# Side-chain replacements in a nanobody against a bacterial histidine kinase

A tryptophan on a strand of the target, a bacterial histidine kinase, lay against prolines from the nanobody's CDR3 loop in the starting model. All structures and binding changes described here were computed from predicted interfaces, and none was measured.

Target sequence: MGCERSHPIFFVLYPLVSLHPIHELLMPHPYHLIVEGNPALIYATRGGSPQKILPILTPFLEKFWRERETFGEYADTPECLVAQLTVRFGFETAEDDFSNIRVGVRFHPEAQYLYWIGLNKDVQVWVPEESYRENPELGLKGCRQWSSS

Starting nanobody: EVQLLESGGGEVQPGGSLRLSCAASGFTLSSSAMSWYRQAPGKQREWVSTIYSGSYTDYAESVKGRFTISRDNAKNTLYLQMSSLRAEDTAVYYCAKSEYPLPYGYSVDDLDYWGQGTLVTVKP

A model of the two together, with the target as the first chain:
Amino acid sequence: MGCERSHPIFFVLYPLVSLHPIHELLMPHPYHLIVEGNPALIYATRGGSPQKILPILTPFLEKFWRERETFGEYADTPECLVAQLTVRFGFETAEDDFSNIRVGVRFHPEAQYLYWIGLNKDVQVWVPEESYRENPELGLKGCRQWSSS
Amino acid sequence: EVQLLESGGGEVQPGGSLRLSCAASGFTLSSSAMSWYRQAPGKQREWVSTIYSGSYTDYAESVKGRFTISRDNAKNTLYLQMSSLRAEDTAVYYCAKSEYPLPYGYSVDDLDYWGQGTLVTVKP
């Protein structure tokens, strides 16, 4: 699925059965998860707003760090975390459809949020600017840090 | 303003040991990944070691088992403990950091702040 053709126009008529914010249902919000110390970049094609991701990511990471402390430090922490994030977020993006998740080494220009996960347990949210979209290889240099108001 | 100042270089016999220091100001050392690079005469700067936020460290294959990167958060100082030194370790050593978080990077072009360097000479 990572090699699918571009879908610049895919008109899907969503059922309007609720007055909840429709923009969340219509906006894909592609995103990256990035773990310090590992070159792998997790990319997902939808569901990446901070309102959706942070309530899942934060308790997941708290549990991950607590378990590492309980069982002692492992030298492969960035690798283990990337693997566990891939499973956790691949499963949550669709029932049994893991095609939404890709793991590679390239920043995708369509990403709307980049989640930085530091080995000091820090979580930062970054938002692409025009320079990132023109040259995704800039990574976070082409983004601004998002802050919750 | 971010400033990095290396010290501790000098002349040493083969097999000897030396500890380099990098005094940091203008930021909290423990919140950033920090790296050591070196440049031998006539060669490009090459990556030596990185300490990431937290305690995770990584080393170039040529120095694994001989060099140890560490930091002292109370002194805001990065260290490189070098042992079993060889003639090919002769170089100017630099500490460096990026302005932005890097997931995994050894490219000189990704590093925004550099110290002045400290010379290590391993005698033949």
């Amino acid at each position: 699925m990572g090699c699918e053709r571009s879908h610049p126009i895919f008109f899907v008529l969503y059922p309007l059965v609720s007055l909840h914010p429709i923009h969340e249902l219509l906006m894909p919000h592609p995103y990256h998860l990035i773990v310090e110390g590992n070159p792998a970049l997790i990319y997902a094609t939808r569901g990446g707003s901070p309102q959706k991701i942070l309530p899942i990511l934060t308790p997941f990471l708290e549990k991950f760090w607590r378990e590492r402390e309980t069982f002692g430090e492992y030298a492969d922490t960035p690798e283990c975390l990337v693997a566990q994030l891939t499973v956790r977020f691949g499963f949550e993006t669709a029932e049994d459809d893991f095609s939404n998740i890709r793991v590679g080494v390239r920043f995708h220009p369509e990403a709307q949020y980049l989640y930085w996960i530091g080995l000091n347990k820090d979580v930062q949210v970054w938002v692409p600017e025009e320079s990132y979209r023109e040259n995704p290889e800039l990574g976070l240099k082409g983004c601004r840090q998002w802050s919750s108001s | 303003e971010v400033q990095l100042l290396e010290s501790g270089g000098g002349e040493v016999q083969p097999g000897g040991s030396l500890r380099l220091s990098c005094a940091a100001s203008g930021f909290t050392l423990s919140s950033s990944a920090m790296s050591w690079y070196r440049q031998a005469p006539g060669k490009q700067r090459e990556w030596v070691s990185t300490i990431y936020s937290g305690s995770y460290t990584d080393y170039a294959e040529s120095v694994k088992g001989r060099f140890t990167i560490s930091r002292d958060n109370a002194k805001n100082t990065l260290y490189l403990q070098m042992s079993s030194l060889r003639a090919e370790d002769t170089a100017v050593y630099y500490c460096a950091k990026s302005e932005y978080p890097l997931p995994y990077g050894y490219s000189v072009d990704d590093l925004d702040y550099w110290g002045q360097g400290t010379l290590v000479t391993v005698k033949p």

Residues are numbered sequentially along each chain, without an antibody numbering scheme. The tryptophan was target W116, and the prolines were binder P101 and P103. CDR3 also reached target W126, L140 and K141, while CDR2 lay against target E36, G37, P78, L119 and N120. Each variant was made from and compared with the reference, the best design at that point.

## CDR2 and the tryptophan patch

Put simply, Y52T in CDR2 made the binder stick less tightly in the prediction. The tyrosine had rested against target E36, G37 and L119. Threonine lost G37, and neighbouring binder S53 lost its hydrogen bond to the target L119 backbone. The ring probably both covered this surface and helped position the loop.

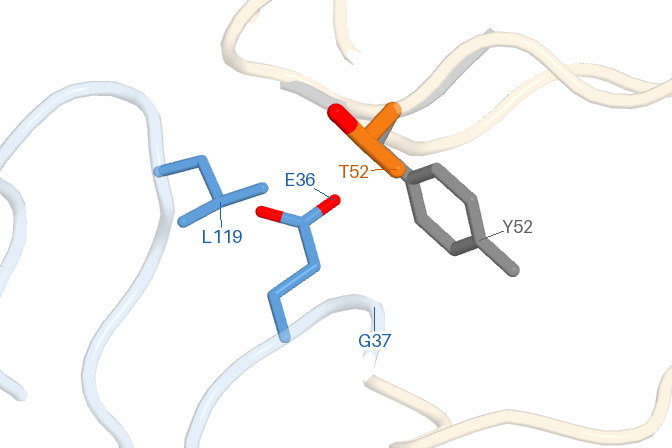
Binder Y52T beside target E36, G37 and L119, with the old side chain in gray, the new one in orange and target residues in blue. Throughout, dashed lines are the polar contacts of just the one model drawn; a bond that most other predictions lack is treated as absent in the text.

Following P101Y in CDR3, the complex showed severely impaired predicted binding. Proline had nestled against target W116, W126 and L140, whereas the variant could not be placed reliably on the target. A compact, rigid ring may suit this hydrophobic patch better than a large, projecting one.

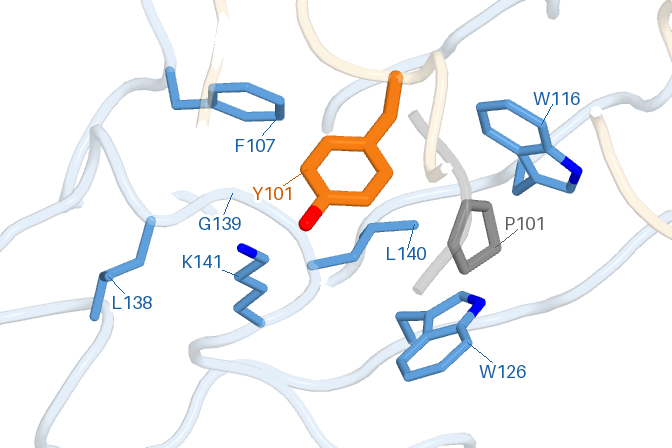
Binder P101Y laid onto the reference pose, near target W116, W126 and L140.

G54D in CDR2 was worth a look, because it greatly weakened modelled binding. Glycine had only grazed target L119 and N120, and the variant had no dependable pose. The loop may lack room for a charged side chain here, or may need the backbone angles that glycine allows.

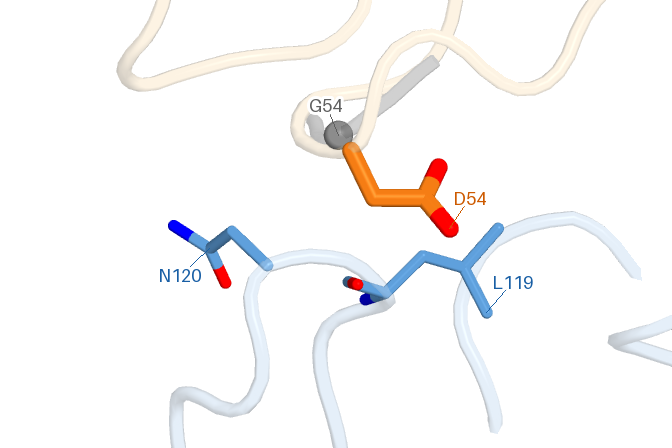
Binder G54D beside target L119 and N120.

## CDR1 and the contacts around target L140 and K141

In short, S31N in CDR1 left the binder sticking about as before in the model. Serine and asparagine each made only glancing contact with target N120, as expected of a peripheral position. Binder Y104 gained contact with target G37 without evident benefit, and the replacement was not kept.

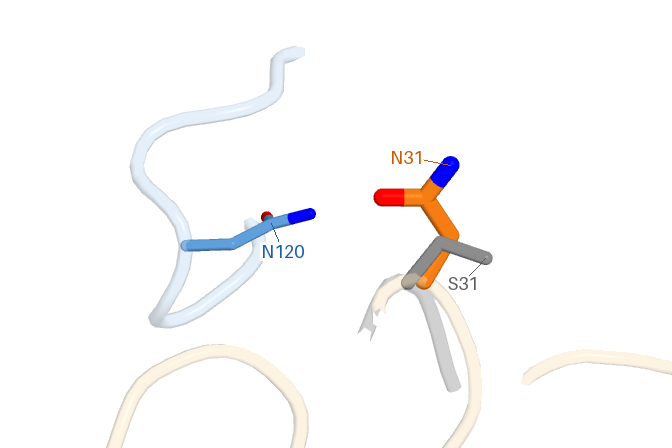
Binder S31N beside target N120.

Following D112Y in CDR3, computed binding was impaired. Aspartate had formed a salt bridge with target K141, while the uncharged tyrosine found no lasting partner. Binder Y100 also lost contact with target W126, and binder P103 with target W116, suggesting that the aspartate helped seat the wider loop.

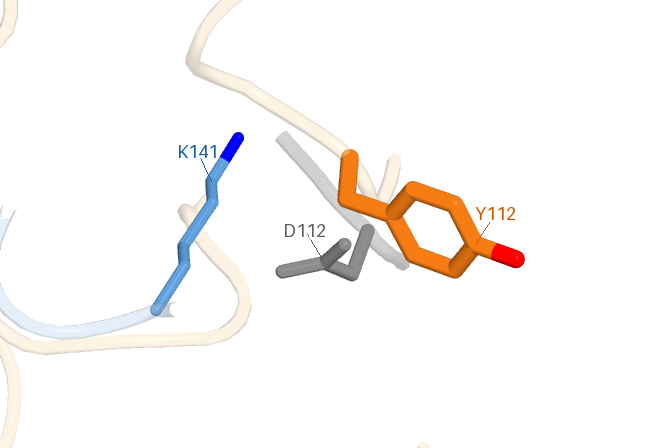
Binder D112Y beside target K141.

Y100D in CDR3 merited attention, because it sharply reduced predicted binding. Tyrosine had lain against target W126, L140 and K141, and the variant gave no trustworthy arrangement. Despite the nearby lysine, a short, charged side chain was probably a poor cover for the tryptophan and leucine.

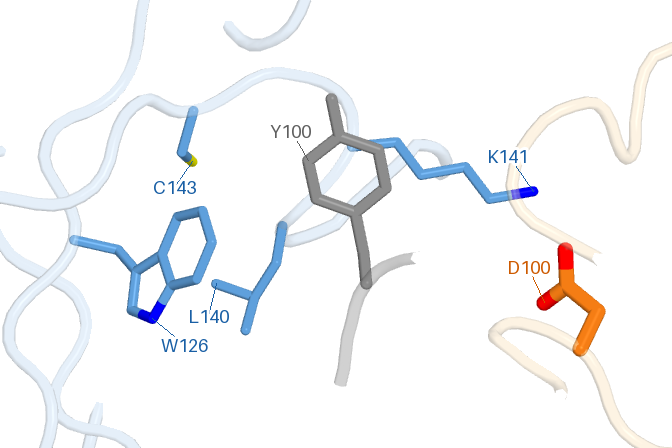
Binder Y100D laid onto the reference pose, near target W126, L140, K141 and C143.

Put simply, P101M was predicted to make the binder stick far less tightly. No reliable placement replaced the proline's fit against target W116, W126 and L140. Since methionine and tyrosine both fared badly, hydrophobicity alone appeared insufficient, and proline's shape or backbone restraint probably mattered.

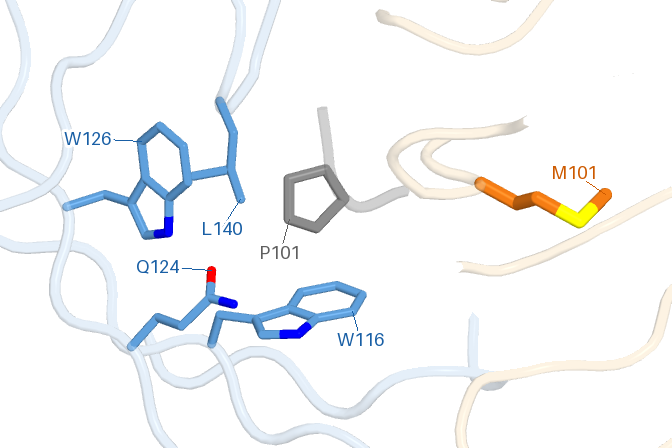
Binder P101M laid onto the reference pose, near target W116, Q124, W126 and L140.

## The margins of the interface

Following S55T in CDR2, the complex showed essentially unchanged predicted binding. Serine had brushed target E73, and threonine held no persistent contact, so that touch seemed to contribute little. The starting design remained the reference.

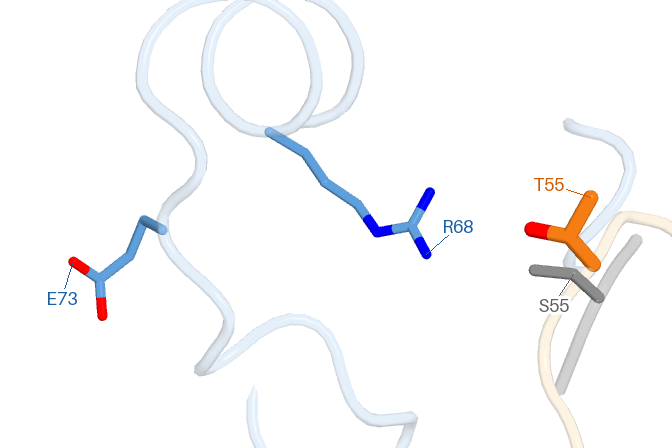
Binder S55T near target R68 and E73.

L102I in CDR3 was worth a look, because it improved modelled binding. Leucine had lightly touched target E36 and W116, and isoleucine retained only the light touch on W116, so the contacts did not explain the gain. Branching close to the backbone may have steadied the segment between binder P101 and P103. This variant became the reference.

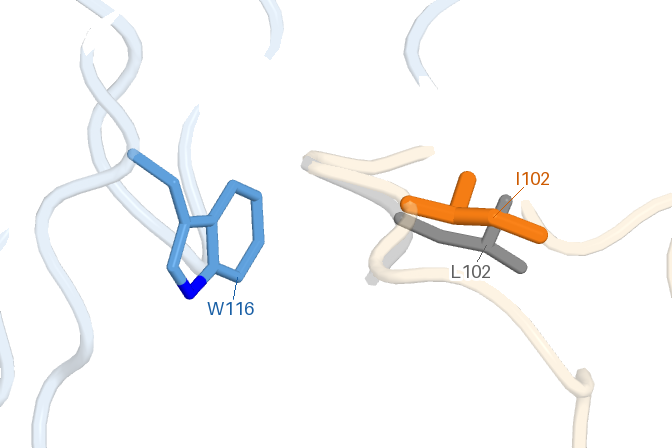
Binder L102I beside target W116.

In short, S31N, retried alongside I102, left the binder's predicted hold much as it was. Either side chain again only skimmed target N120, and serine was retained.

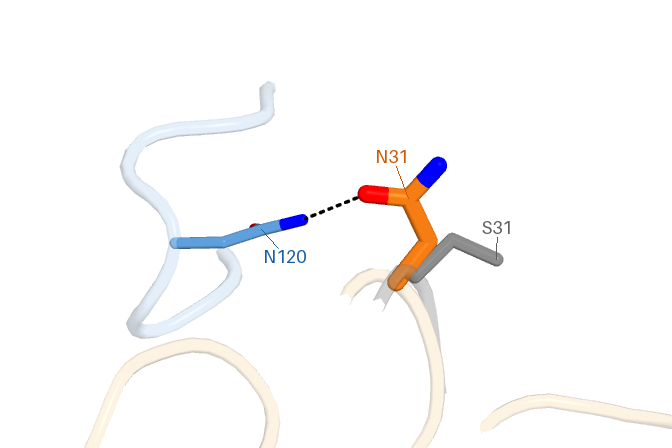
Binder S31N in the I102 background, beside target N120.

Following D112L, the complex showed greatly impaired computed binding. In this reference the aspartate made only marginal contact with target K141. Leucine made no stable contact, and binder Y52 lost its packing against target L119. These small changes did not fully explain so large a loss, although both replacements at position 112 were consistent with a preference for negative charge near the lysine.

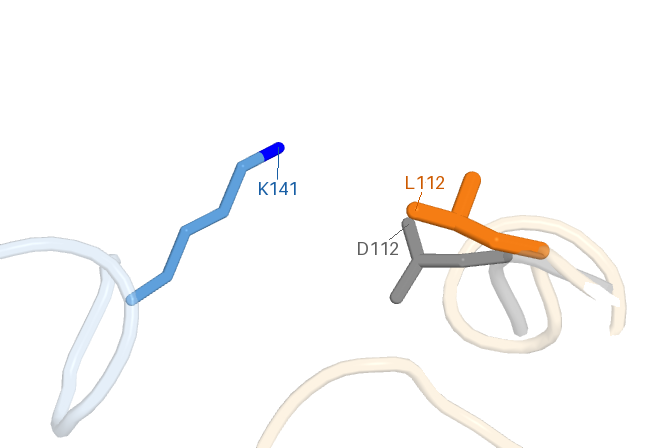
Binder D112L beside target K141.

## The target loop from E36 to P39

Y104V in CDR3 merited attention, because it strengthened predicted binding. Valine sat against target G37, N38 and P39, just as tyrosine had. Binder P103 meanwhile lost its backbone hydrogen bond with target N38 and its contact with target W116, so added contacts could not account for the gain. A compact, β-branched residue may have fitted this loop more comfortably. V104 was carried forward with I102.

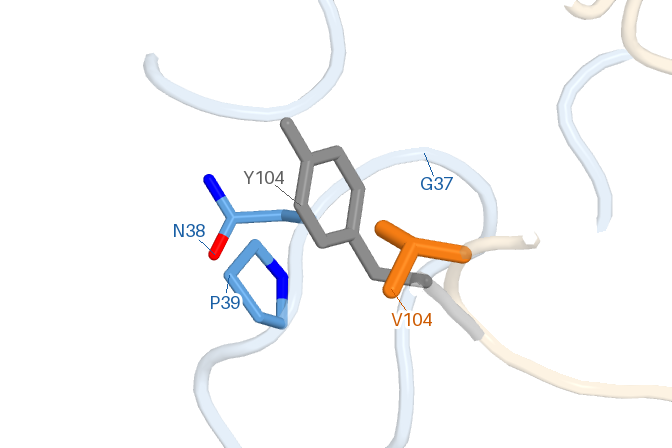
Binder Y104V against target G37, N38 and P39.

Put simply, G105P in CDR3 made the binder stick more tightly in the model. Neither residue engaged the target consistently, which pointed to an indirect effect. Proline restricts a backbone that glycine leaves flexible, and may have held CDR3 nearer its bound shape. P105 joined the reference.

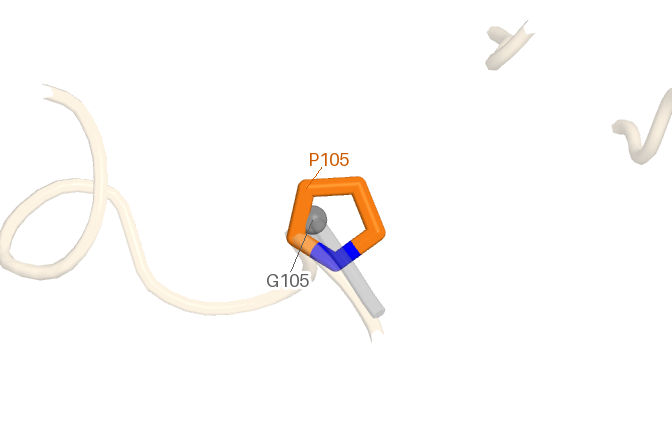
Binder G105P, with no target residue close enough to be drawn.

Following P103M in CDR3, the complex showed impaired predicted binding. Methionine preserved the proline's contact with target I34 and the backbone hydrogen bond with target G37, and it also reached target P39, L41 and F107. The loss of proline's rigidity may have outweighed this broader hydrophobic contact. Proline stayed.

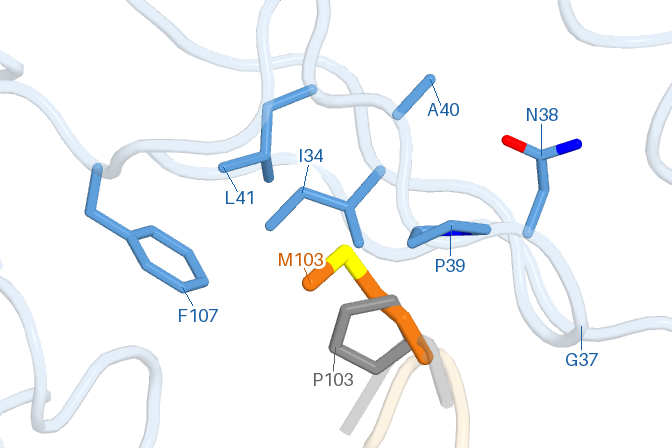
Binder P103M among target I34, G37, P39, L41 and F107.

Y52R was worth a look, because it greatly weakened computed binding. Arginine met target E36, G37 and L119 as tyrosine had, leaving the loss unexplained by contacts, and it formed no salt bridge with the glutamate. Together with Y52T, this suggested that the surface preferred an aromatic ring to either a small polar or a long charged side chain.

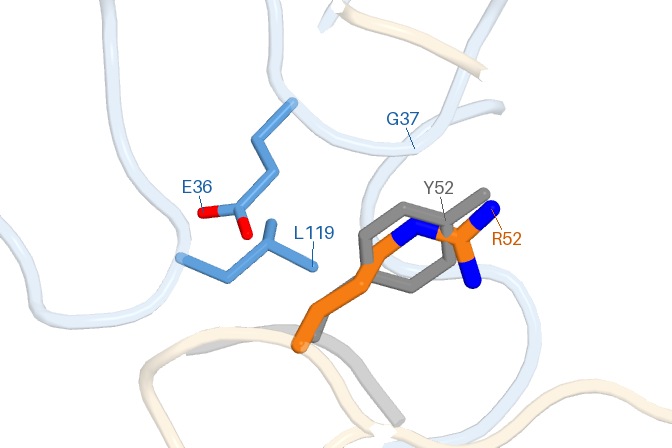
Binder Y52R beside target E36, G37 and L119.

## The flanks of the CDR3 contact

In short, Y100Q was predicted to leave the binder sticking about as before. Glutamine kept the tyrosine's contacts with target W126, L140 and K141 and added a hydrogen bond to that lysine, to which binder D110 also gained a backbone hydrogen bond. Set against Y100D, this implied that a neutral side chain with enough reach could stand in for the ring. The reference kept tyrosine.

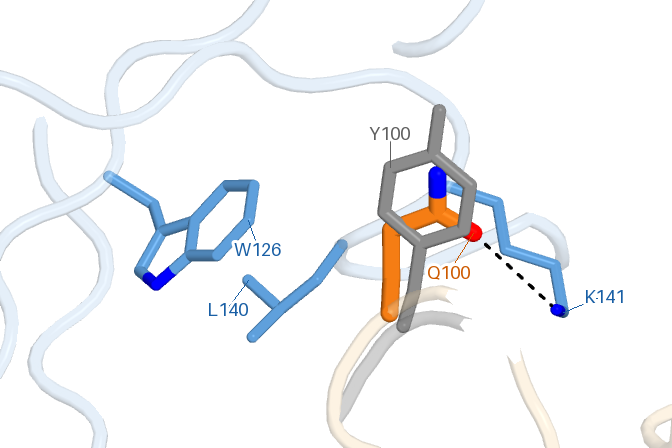
Binder Y100Q against target W126, L140 and K141.

Following V104L, modelled binding was impaired. Leucine covered target G37, N38 and P39 as valine had, and binder P103 regained contact with target W116, so the contacts offered no clear cause. Valine had now been favored over both tyrosine and leucine, consistent with a preference for a short, β-branched side chain.

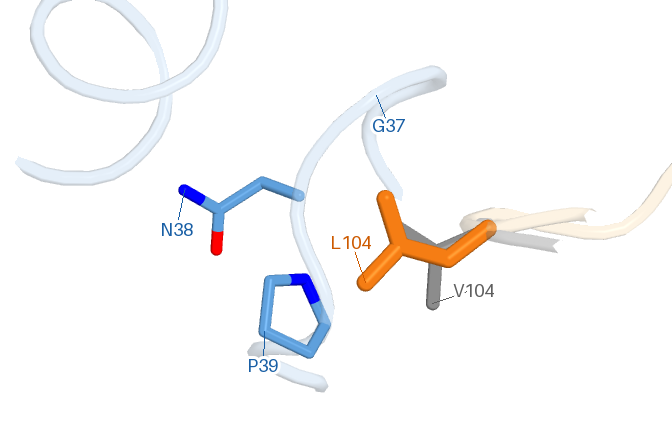
Binder V104L against target G37, N38 and P39.

## The whole interface

The best design combined L102I, Y104V and G105P. Its predicted binding was far better than that of the starting nanobody, and its interface was modelled with confidence.

Final nanobody: EVQLLESGGGEVQPGGSLRLSCAASGFTLSSSAMSWYRQAPGKQREWVSTIYSGSYTDYAESVKGRFTISRDNAKNTLYLQMSSLRAEDTAVYYCAKSEYPIPVPYSVDDLDYWGQGTLVTVKP

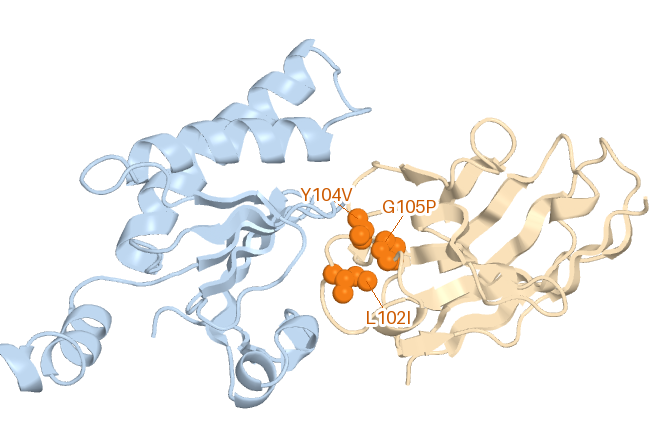
The final complex, with the target in pale blue, the binder in pale orange and the side chains from L102I, Y104V and G105P as orange spheres.

In CDR2, the predictions favored an aromatic Y52 against target E36, G37 and L119, and glycine at position 54. Binder S53, hydrogen-bonded to target E36, L119 and N120, and binder Y56, against target P78 and L119, also carried the interface but were never varied.

In CDR3, they favored proline at 101 against target W116, W126 and L140, proline at 103 against target I34, and aspartate at 112, which formed a salt bridge with target K141 in the final model. Binder position 100 accepted tyrosine or glutamine, and peripheral positions 31 and 55 in the other loops tolerated conservative replacements. The predicted gains came from residues that restrict the backbone: isoleucine at 102, valine at 104 and proline at 105.

The predictions argued against replacing binder P101 or P103 with larger side chains, introducing charge at 52, 54 or 100, shrinking Y52, removing the charge at 112, or exceeding valine's size at 104. Overall, they favored a compact, restrained CDR3 over one that merely touched more of the target.